Design review of a minibinder against a DUF5666 domain-containing protein

Target, from Verrucomicrobiota (possibly one domain of the protein): MRFRAPLSLRSLSLLALALCSGLLPAAPHDQVVIPPAKTSIYIGNVTLTPGILKRENATYTTSYHAKVFPYFFYNEEGQLSIDFSDEQLAQLQRGERVPFTGTAKNKDGEDRRIEGHVTASAPGATEGTIKVRIFVTKKIELIFNSTYQFKP

Starting binder, 63 residues: NEEDDELIIRLLRKQLATVEEFDRKMAELKARGASPEEKEALFDEQMRIGKIQKAEMEKVLNA

Predicted structure:
């Protein structure tokens, strides 16, 4: 008479193996924190403050506000989105410099094209550097050099 | 081009004058202890004027 190991024990062993092998999805990339960033332009300086970026459907989205000193009538608020696929996340985890695109839409309904790139501090790191270009007009591009930090 | 550059400079000077006028008027309100409502009204009026000037600049920058 043979005693079978409980099916739950085998299932638990396979689940533990998957956890140890990293086959289970980890949601360490659900959120991104980017600190306020500043750049200088012809009218003064711009401080861009995004909220926490949250990922859905290969897109990070959040609100933002931009303060222009001293010309406060250029201040704006809106929503931004950054397209960032699973393949781009894999490239980033390998330590590659990963280009991205996105859009900012302010409360007046104006769209701003976004381009940039990210590079992790090291392969597998949860933080790194980011460069963001925001196209405001034909003649004006804002360039922010900053950092990012993934949050689970 | 040269005409756009001259127009941009002229518009920037106009915007600077608006900011300087705001600073001057706000200092006067603070010196006489004006209410938060009076300060807000000044800010709102200068914001209205500034947004007109911003739209003027955007036409040049988008041309």
């Amino acid at each position: 008479m043979r005693f079978r190991a409980p099916l739950s024990l085998r299932s638990l062993s396979l689940l533990a193996l998957a956890l140890c092998s990293g086959l289970l999805p980890a949601a360490p990339h659900d959120q991104v924190v980017i600190p306020p960033a500043k750049t200088s332009i012809y009218i003064g300086n711009v401080t861009l403050t995004p909220g926490i970026l949250k990922r859905e459907n290969a897109t990070y989205t959040t609100s933002y506000h931009a303060k222009v000193f001293p010309y406060f009538f250029y201040n704006e608020e809106g929503q931004l989105s950054i397209d960032f696929s699973d393949e781009q996340l894999a490239q980033l985890q390998r330590g590659e410099r990963v280009p991205f695109t996105g859009t900012a839409k302010n409360k007046d309904g104006e769209d701003r094209r976004i381009e940039g790139h990210v590079t992790a501090s090291a392969p597998g790191a949860t933080e790194g550097t980011i460069k963001v270009r925001i196209f405001v007009t034909k003649k004006i591009e804002l360039i922010f050099n900053s950092t990012y930090q993934f949050k689970p | 081009n040269e005409e756009d550059d001259e127009l941009i400079i002229r518009l920037l000077r106009k915007q600077l004058a608006t900011v300087e006028e705001f600073d001057r008027k706000m200092a006067e309100l603070k010196a006489r202890g004006a209410s938060p409502e009076e300060k807000e009204a000044l800010f709102d009026e200068q914001m209205r004027i500034g947004k007109i000037q911003k739209a003027e600049m955007e036409k040049v920058l988008n041309a």

The site on the target was largely aromatic: Y42, P70 and Y71 in loops, and F72, F73 and Y74 in a helical stretch. From the binder's first helix, L12 lay against Y42, V19 covered P70, Y71 and F73, and Q15 sat among Y71, F73 and Y74. From its second helix, F43, M47 and K54 lined F72 through Y74, while L61 and N62 met the strand residue T137. Binder D4 formed a salt bridge with target K139, and binder E58 lay near target E110.

All structures and effects on binding were computed, and none was measured.

Round 1 tried Q15->Y. Carrying it, the binder was predicted to attach less firmly. The glutamine had fitted against target Y71, F73 and Y74 and hydrogen-bonded to Y74, whereas the variant could not be placed reliably. A rigid ring may have been too bulky there.

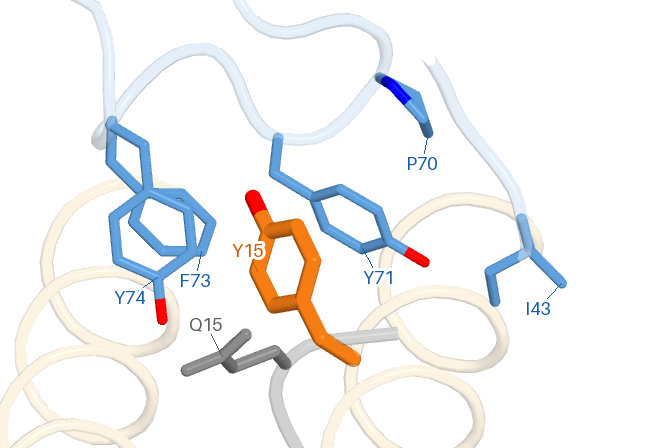
Q15->Y near target Y71, F73 and Y74, with the old side chain gray, the new one orange and target residues blue. In every panel, a dashed line is a polar contact in that particular model; the discussion ignores those that don't recur across predictions.

In round 2, A63->R was computed to be an affinity-neutral change. At the binder's C-terminal tip, either residue only grazed target K138. The starting design remained the running best.

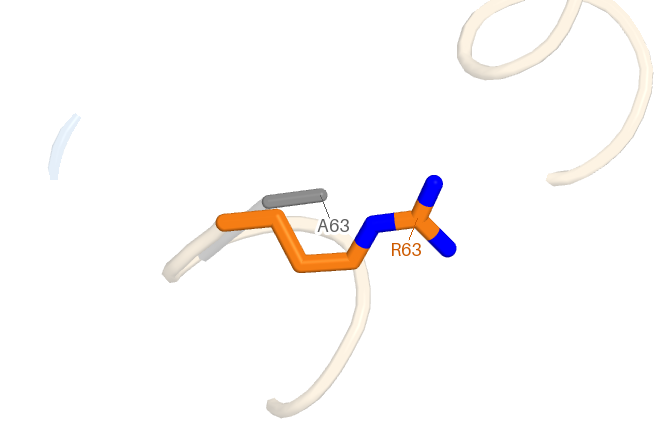
A63->R, with no target residue close enough to draw.

Round 3, K51->Y/M57->T: predicted binding deteriorated versus the running best. On the second helix, K51 had brushed target F73, and M57 target Y42 and Y74. The variant's placement was uncertain, and such faint contacts did not explain the loss.

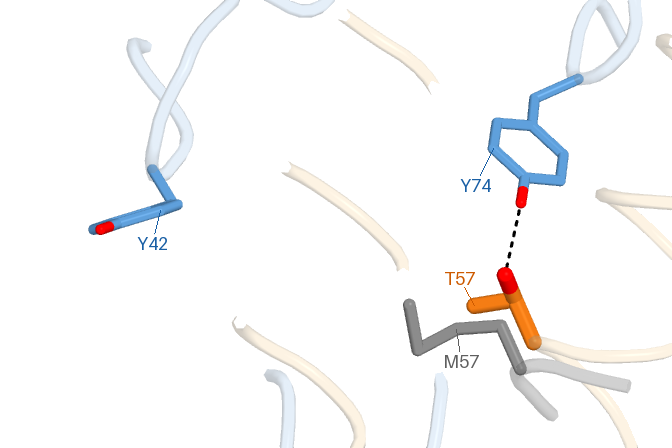
M57->T beside target Y42 and Y74.

With K54->F/A63->G in round 4, the binder was expected to hold less firmly. K54 had rested against target F73 and Y74, while A63 contributed little contact. No dependable arrangement emerged, even with a new ring offered to that aromatic patch.

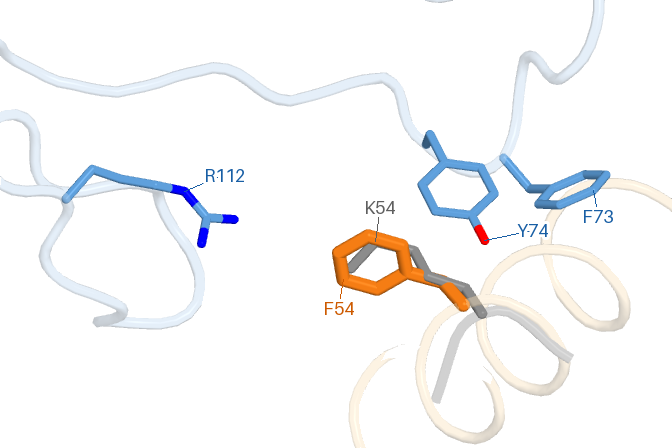
K54->F laid onto the earlier pose, near target F73, Y74 and R112.

Round 5 tested K54->S alone, a change modelled as affinity-reducing. The complex was again poorly defined. Lysine's long, flexible chain can lie along aromatic rings, and serine was probably too short to reach target F73 and Y74.

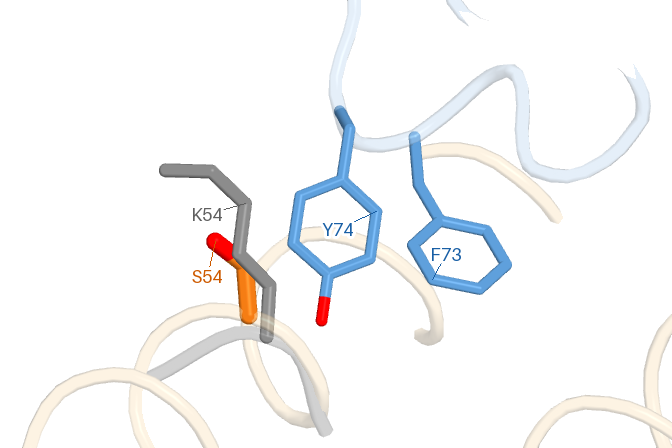
K54->S laid onto the earlier pose, near target F73 and Y74.

Round 6, L12->K: computed binding deteriorated sharply. The leucine had pressed against target Y42, and the lysine variant found no clear position on the target. The likely cost was a charge placed where the first helix needed a nonpolar surface.

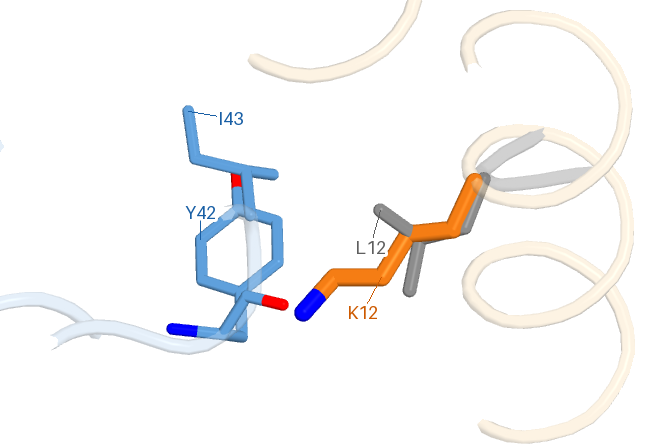
L12->K overlaid on the earlier pose, with target Y42 and I43.

Carrying L16->P/F43->G in round 7, the binder was predicted to attach more weakly. L16 had skimmed target Y71 and F43 had leaned on target F72; the variant's contacts could not be established. Proline can break a helix, and glycine removed a ring, so either edit could have been responsible.

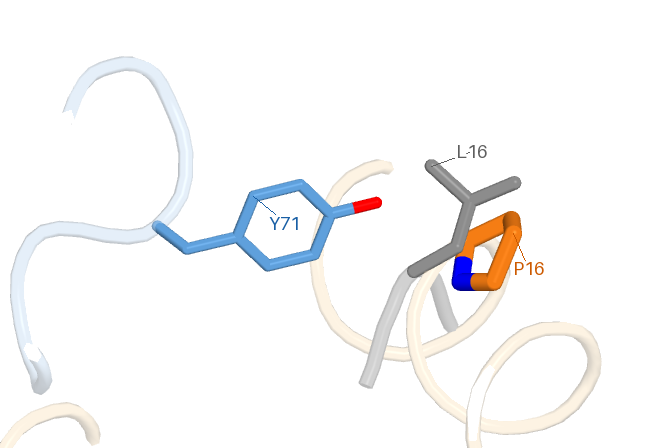
L16->P overlaid on the earlier pose, with target Y71.

In round 8, V19->I was computed to enhance affinity, and it gave the new running best. Isoleucine met the same target residues, P70, Y71 and F73, and its extra carbon probably filled the space better. Elsewhere, binder I8 and I9 gained contact with target Y42, and L12 with target I43, while K54 left target F73 and N62 left target T137.

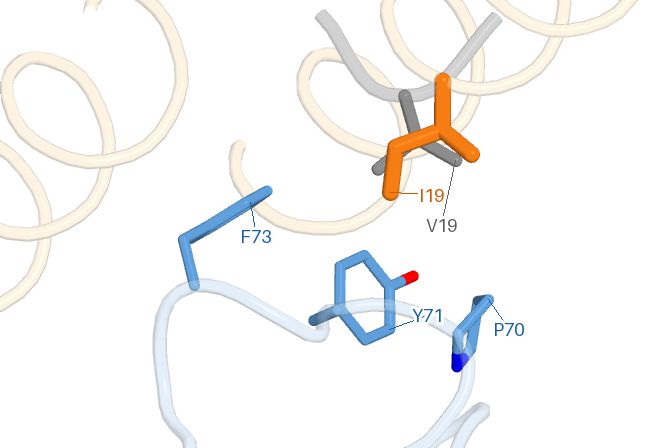
V19->I against target P70, Y71 and F73.

Round 9, I9->L/I19->V/F43->Y: predicted binding fell below the running best. L9 lost steady contact with target Y42, V19 kept target Y71 and F73 but missed P70, and Y43 still met target F72. Binder I8 also left Y42, and L12 lost target I43 and a backbone hydrogen bond to Y71. Binder K54 regained F73 but approached the like charge of target R112. Reversing the previous edit plausibly contributed.

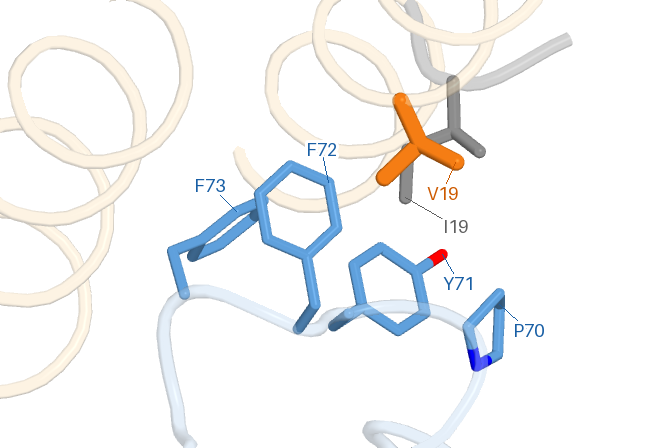
I19->V near target P70, Y71, F72 and F73.

With I9->K in round 10, the binder was expected to attach far less firmly. Isoleucine had covered part of target Y42, and the variant had no trustworthy placement. That ring seemed to prefer a branched hydrocarbon to a flexible, charged chain.

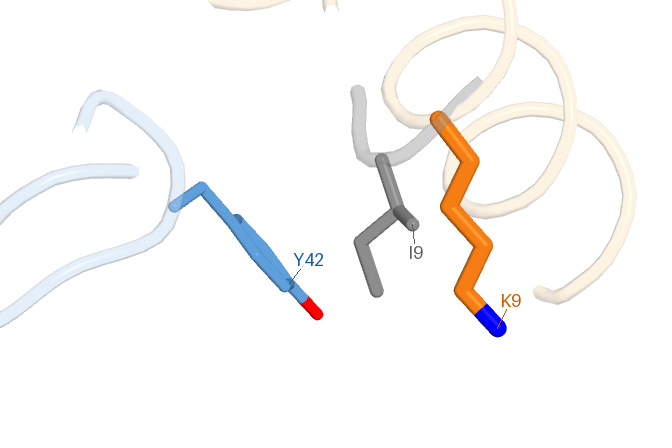
I9->K beside target Y42.

In round 11, D5->P was modelled as strongly affinity-reducing. The aspartate, early in the first helix, had both touched and hydrogen-bonded to target Y42. Proline's side chain cannot make that bond and may have distorted the helix, though the variant's geometry remained unresolved.

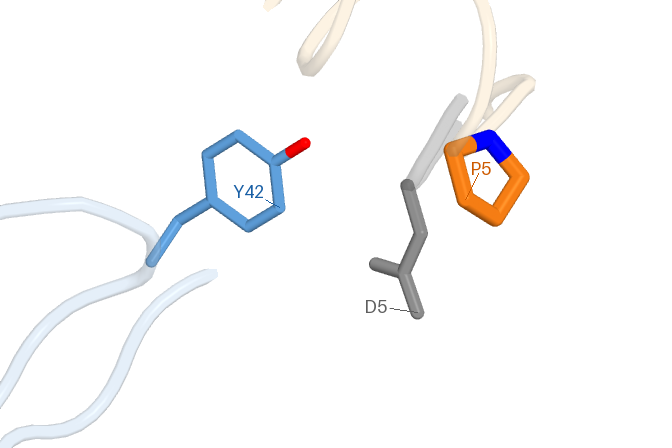
D5->P beside target Y42.

Round 12, M47->W: predicted binding deteriorated greatly. Methionine had fitted against target F72 and F73, and with tryptophan no convincing complex formed. A flexible chain can adapt to neighboring rings where a large, rigid indole probably could not.

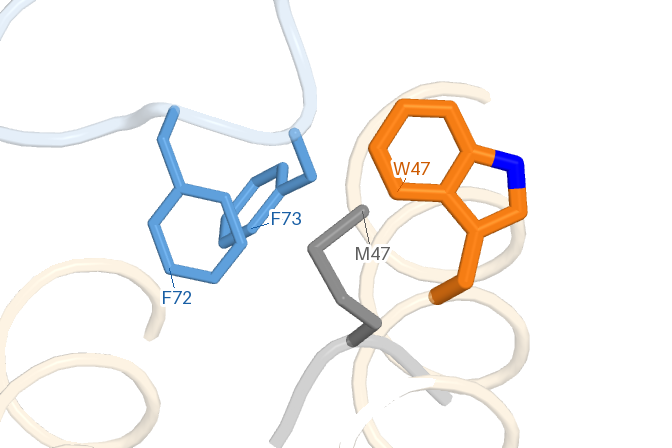
M47->W against target F72 and F73.

Carrying L12->I/Q15->I/G50->I in round 13, the binder was predicted to hold far less firmly. L12 had contacted target Y42, I43 and Y71, Q15 had hydrogen-bonded to target Y74, and G50 had scarcely reached target F73. The new contacts were uncertain. Losing the hydrogen bond or crowding the interface with beta-branched residues could each have mattered.

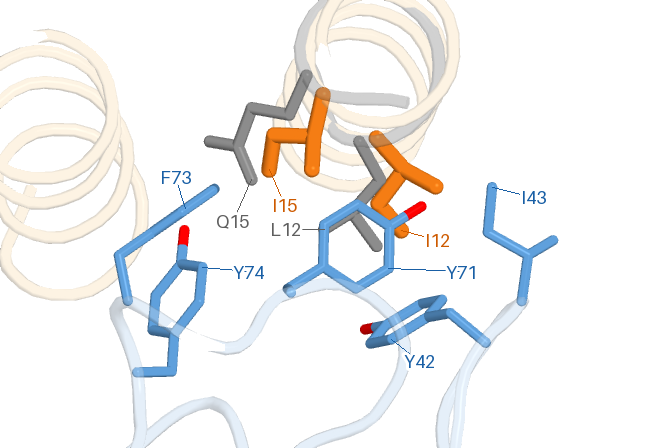
Q15->I and L12->I laid onto the earlier pose, with target Y42, I43, Y71, F73 and Y74.

In round 14, I19->R reduced computed affinity severely. Isoleucine's packing against target P70, Y71 and F73 gave way to an ill-defined complex. This patch had accepted valine and preferred isoleucine, so arginine was presumably too long and too polar.

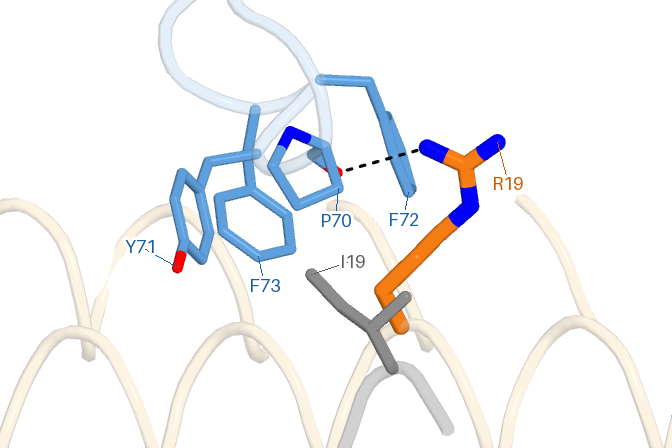
I19->R near target P70, Y71, F72 and F73.

Round 15, Q15->E: predicted binding improved over the running best, and the edit was kept. Glutamate retained the packing on target Y71, F73 and Y74 and the hydrogen bond to Y74. The unchanged contacts did not explain the gain, but a carboxylate may accept a stronger bond from tyrosine while preserving glutamine's shape.

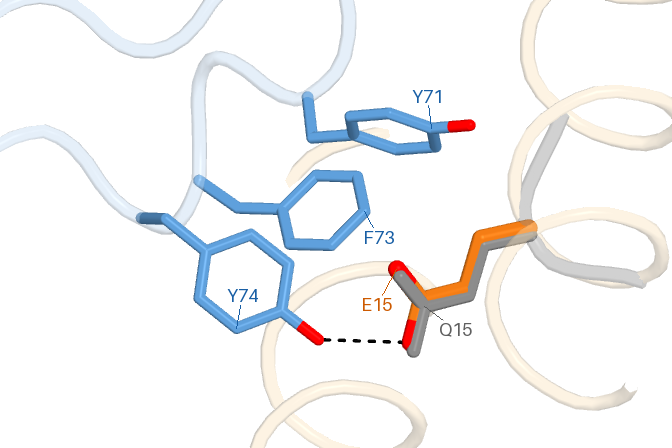
Q15->E among target Y71, F73 and Y74.

With G50->F/E58->K in round 16, the binder was expected to attach more firmly, and both edits were carried forward. Where glycine had hardly met target F73, F50 lay against both F72 and F73. K58 only brushed target E110, but it removed a like-charge pairing. Binder K54 gained a hydrogen bond to the F73 backbone, while I19 left target P70, and F43 and Q46 left F72. Better packing, less repulsion or both could have produced the gain.

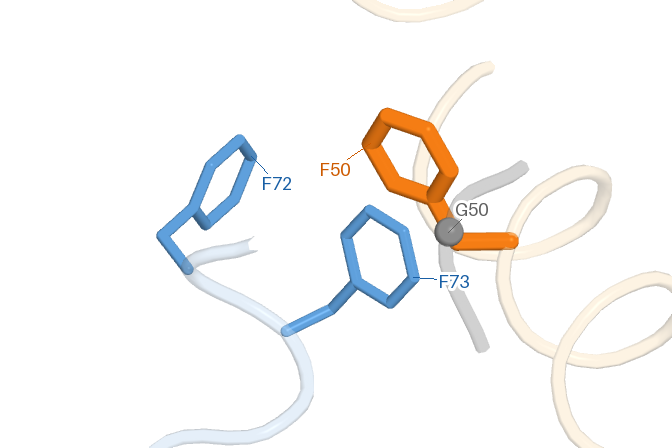
G50->F against target F72 and F73.

Round 17 repeated I9->K on the updated binder, where it was modelled as affinity-reducing. This time lysine lay against target Y42, as isoleucine had, and the penalty was milder than in round 10. The intervening edits may have steadied the complex, but isoleucine still appeared the better partner.

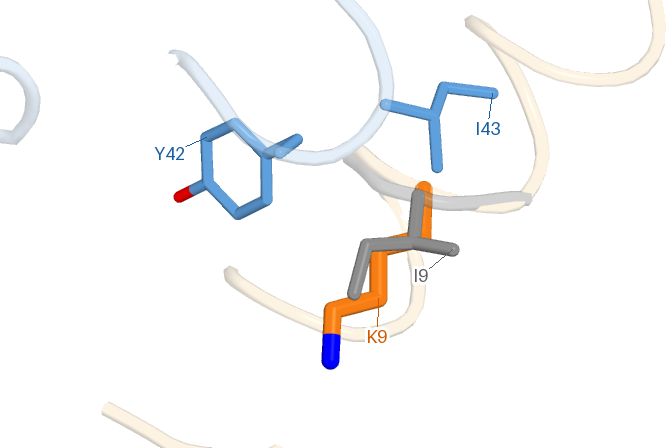
I9->K near target Y42 and I43.

Round 18, A27->R/E40->K/Q53->M: predicted binding improved over the running best, and the edits were kept. Binder positions 27 and 40 had no stable target contact before or after, and position 53 only skirted target Y74 in both forms. The contacts did not account for the result; overall charge or helix stability might have.

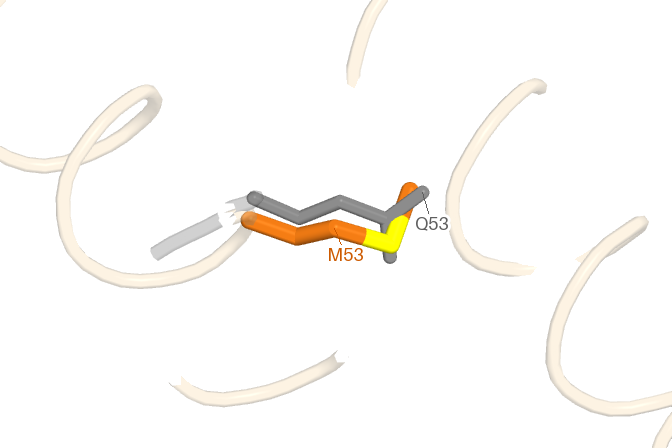
Q53->M, with no target residue close enough to draw.

That design was the best overall. It carried Q15->E/V19->I/A27->R/E40->K/G50->F/Q53->M/E58->K and was predicted to bind far better than the start, with a confidently modelled interface.

Final binder: NEEDDELIIRLLRKELATIEEFDRKMRELKARGASPEEKKALFDEQMRIFKIMKAEMKKVLNA

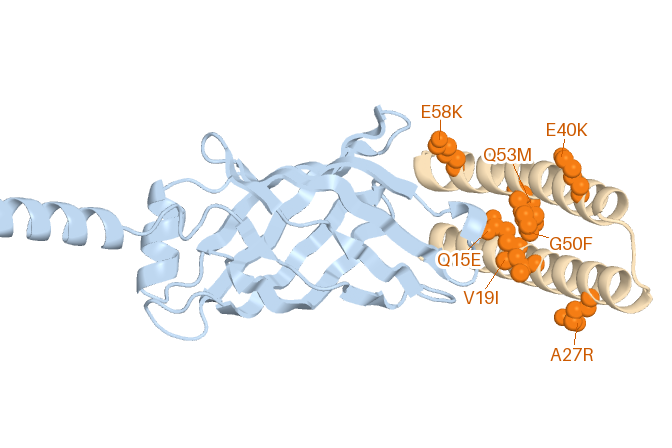
The final complex, with the target pale blue, the binder pale orange and side chains that differ from the start as orange spheres.

The predictions favored a first helix that covered the target's rings with aliphatic side chains: I8, I9 and L12 on Y42, and L12, L16 and I19 on Y71, with I19 also reaching F73. Acidic residues supplied its polar anchors, D4 to target K139, D5 to target Y42 and E15 to target Y74. On the second helix, the favored design set flexible M47 against target F72, aromatic F50 against F72 and F73, and the long chains of K54 and M57 along Y74. Binder K58 ended in a salt bridge with target E110, V60 made a backbone hydrogen bond to target K139, and L61 covered target T137 and I140.

The predictions disfavored positive charge at binder positions 9, 12 and 19, large rings at 15 and 47, a short side chain at 54, and proline in the first helix. Aromatic side chains were no general answer to this aromatic site: the only added ring that was kept replaced a glycine, where there was probably room for it.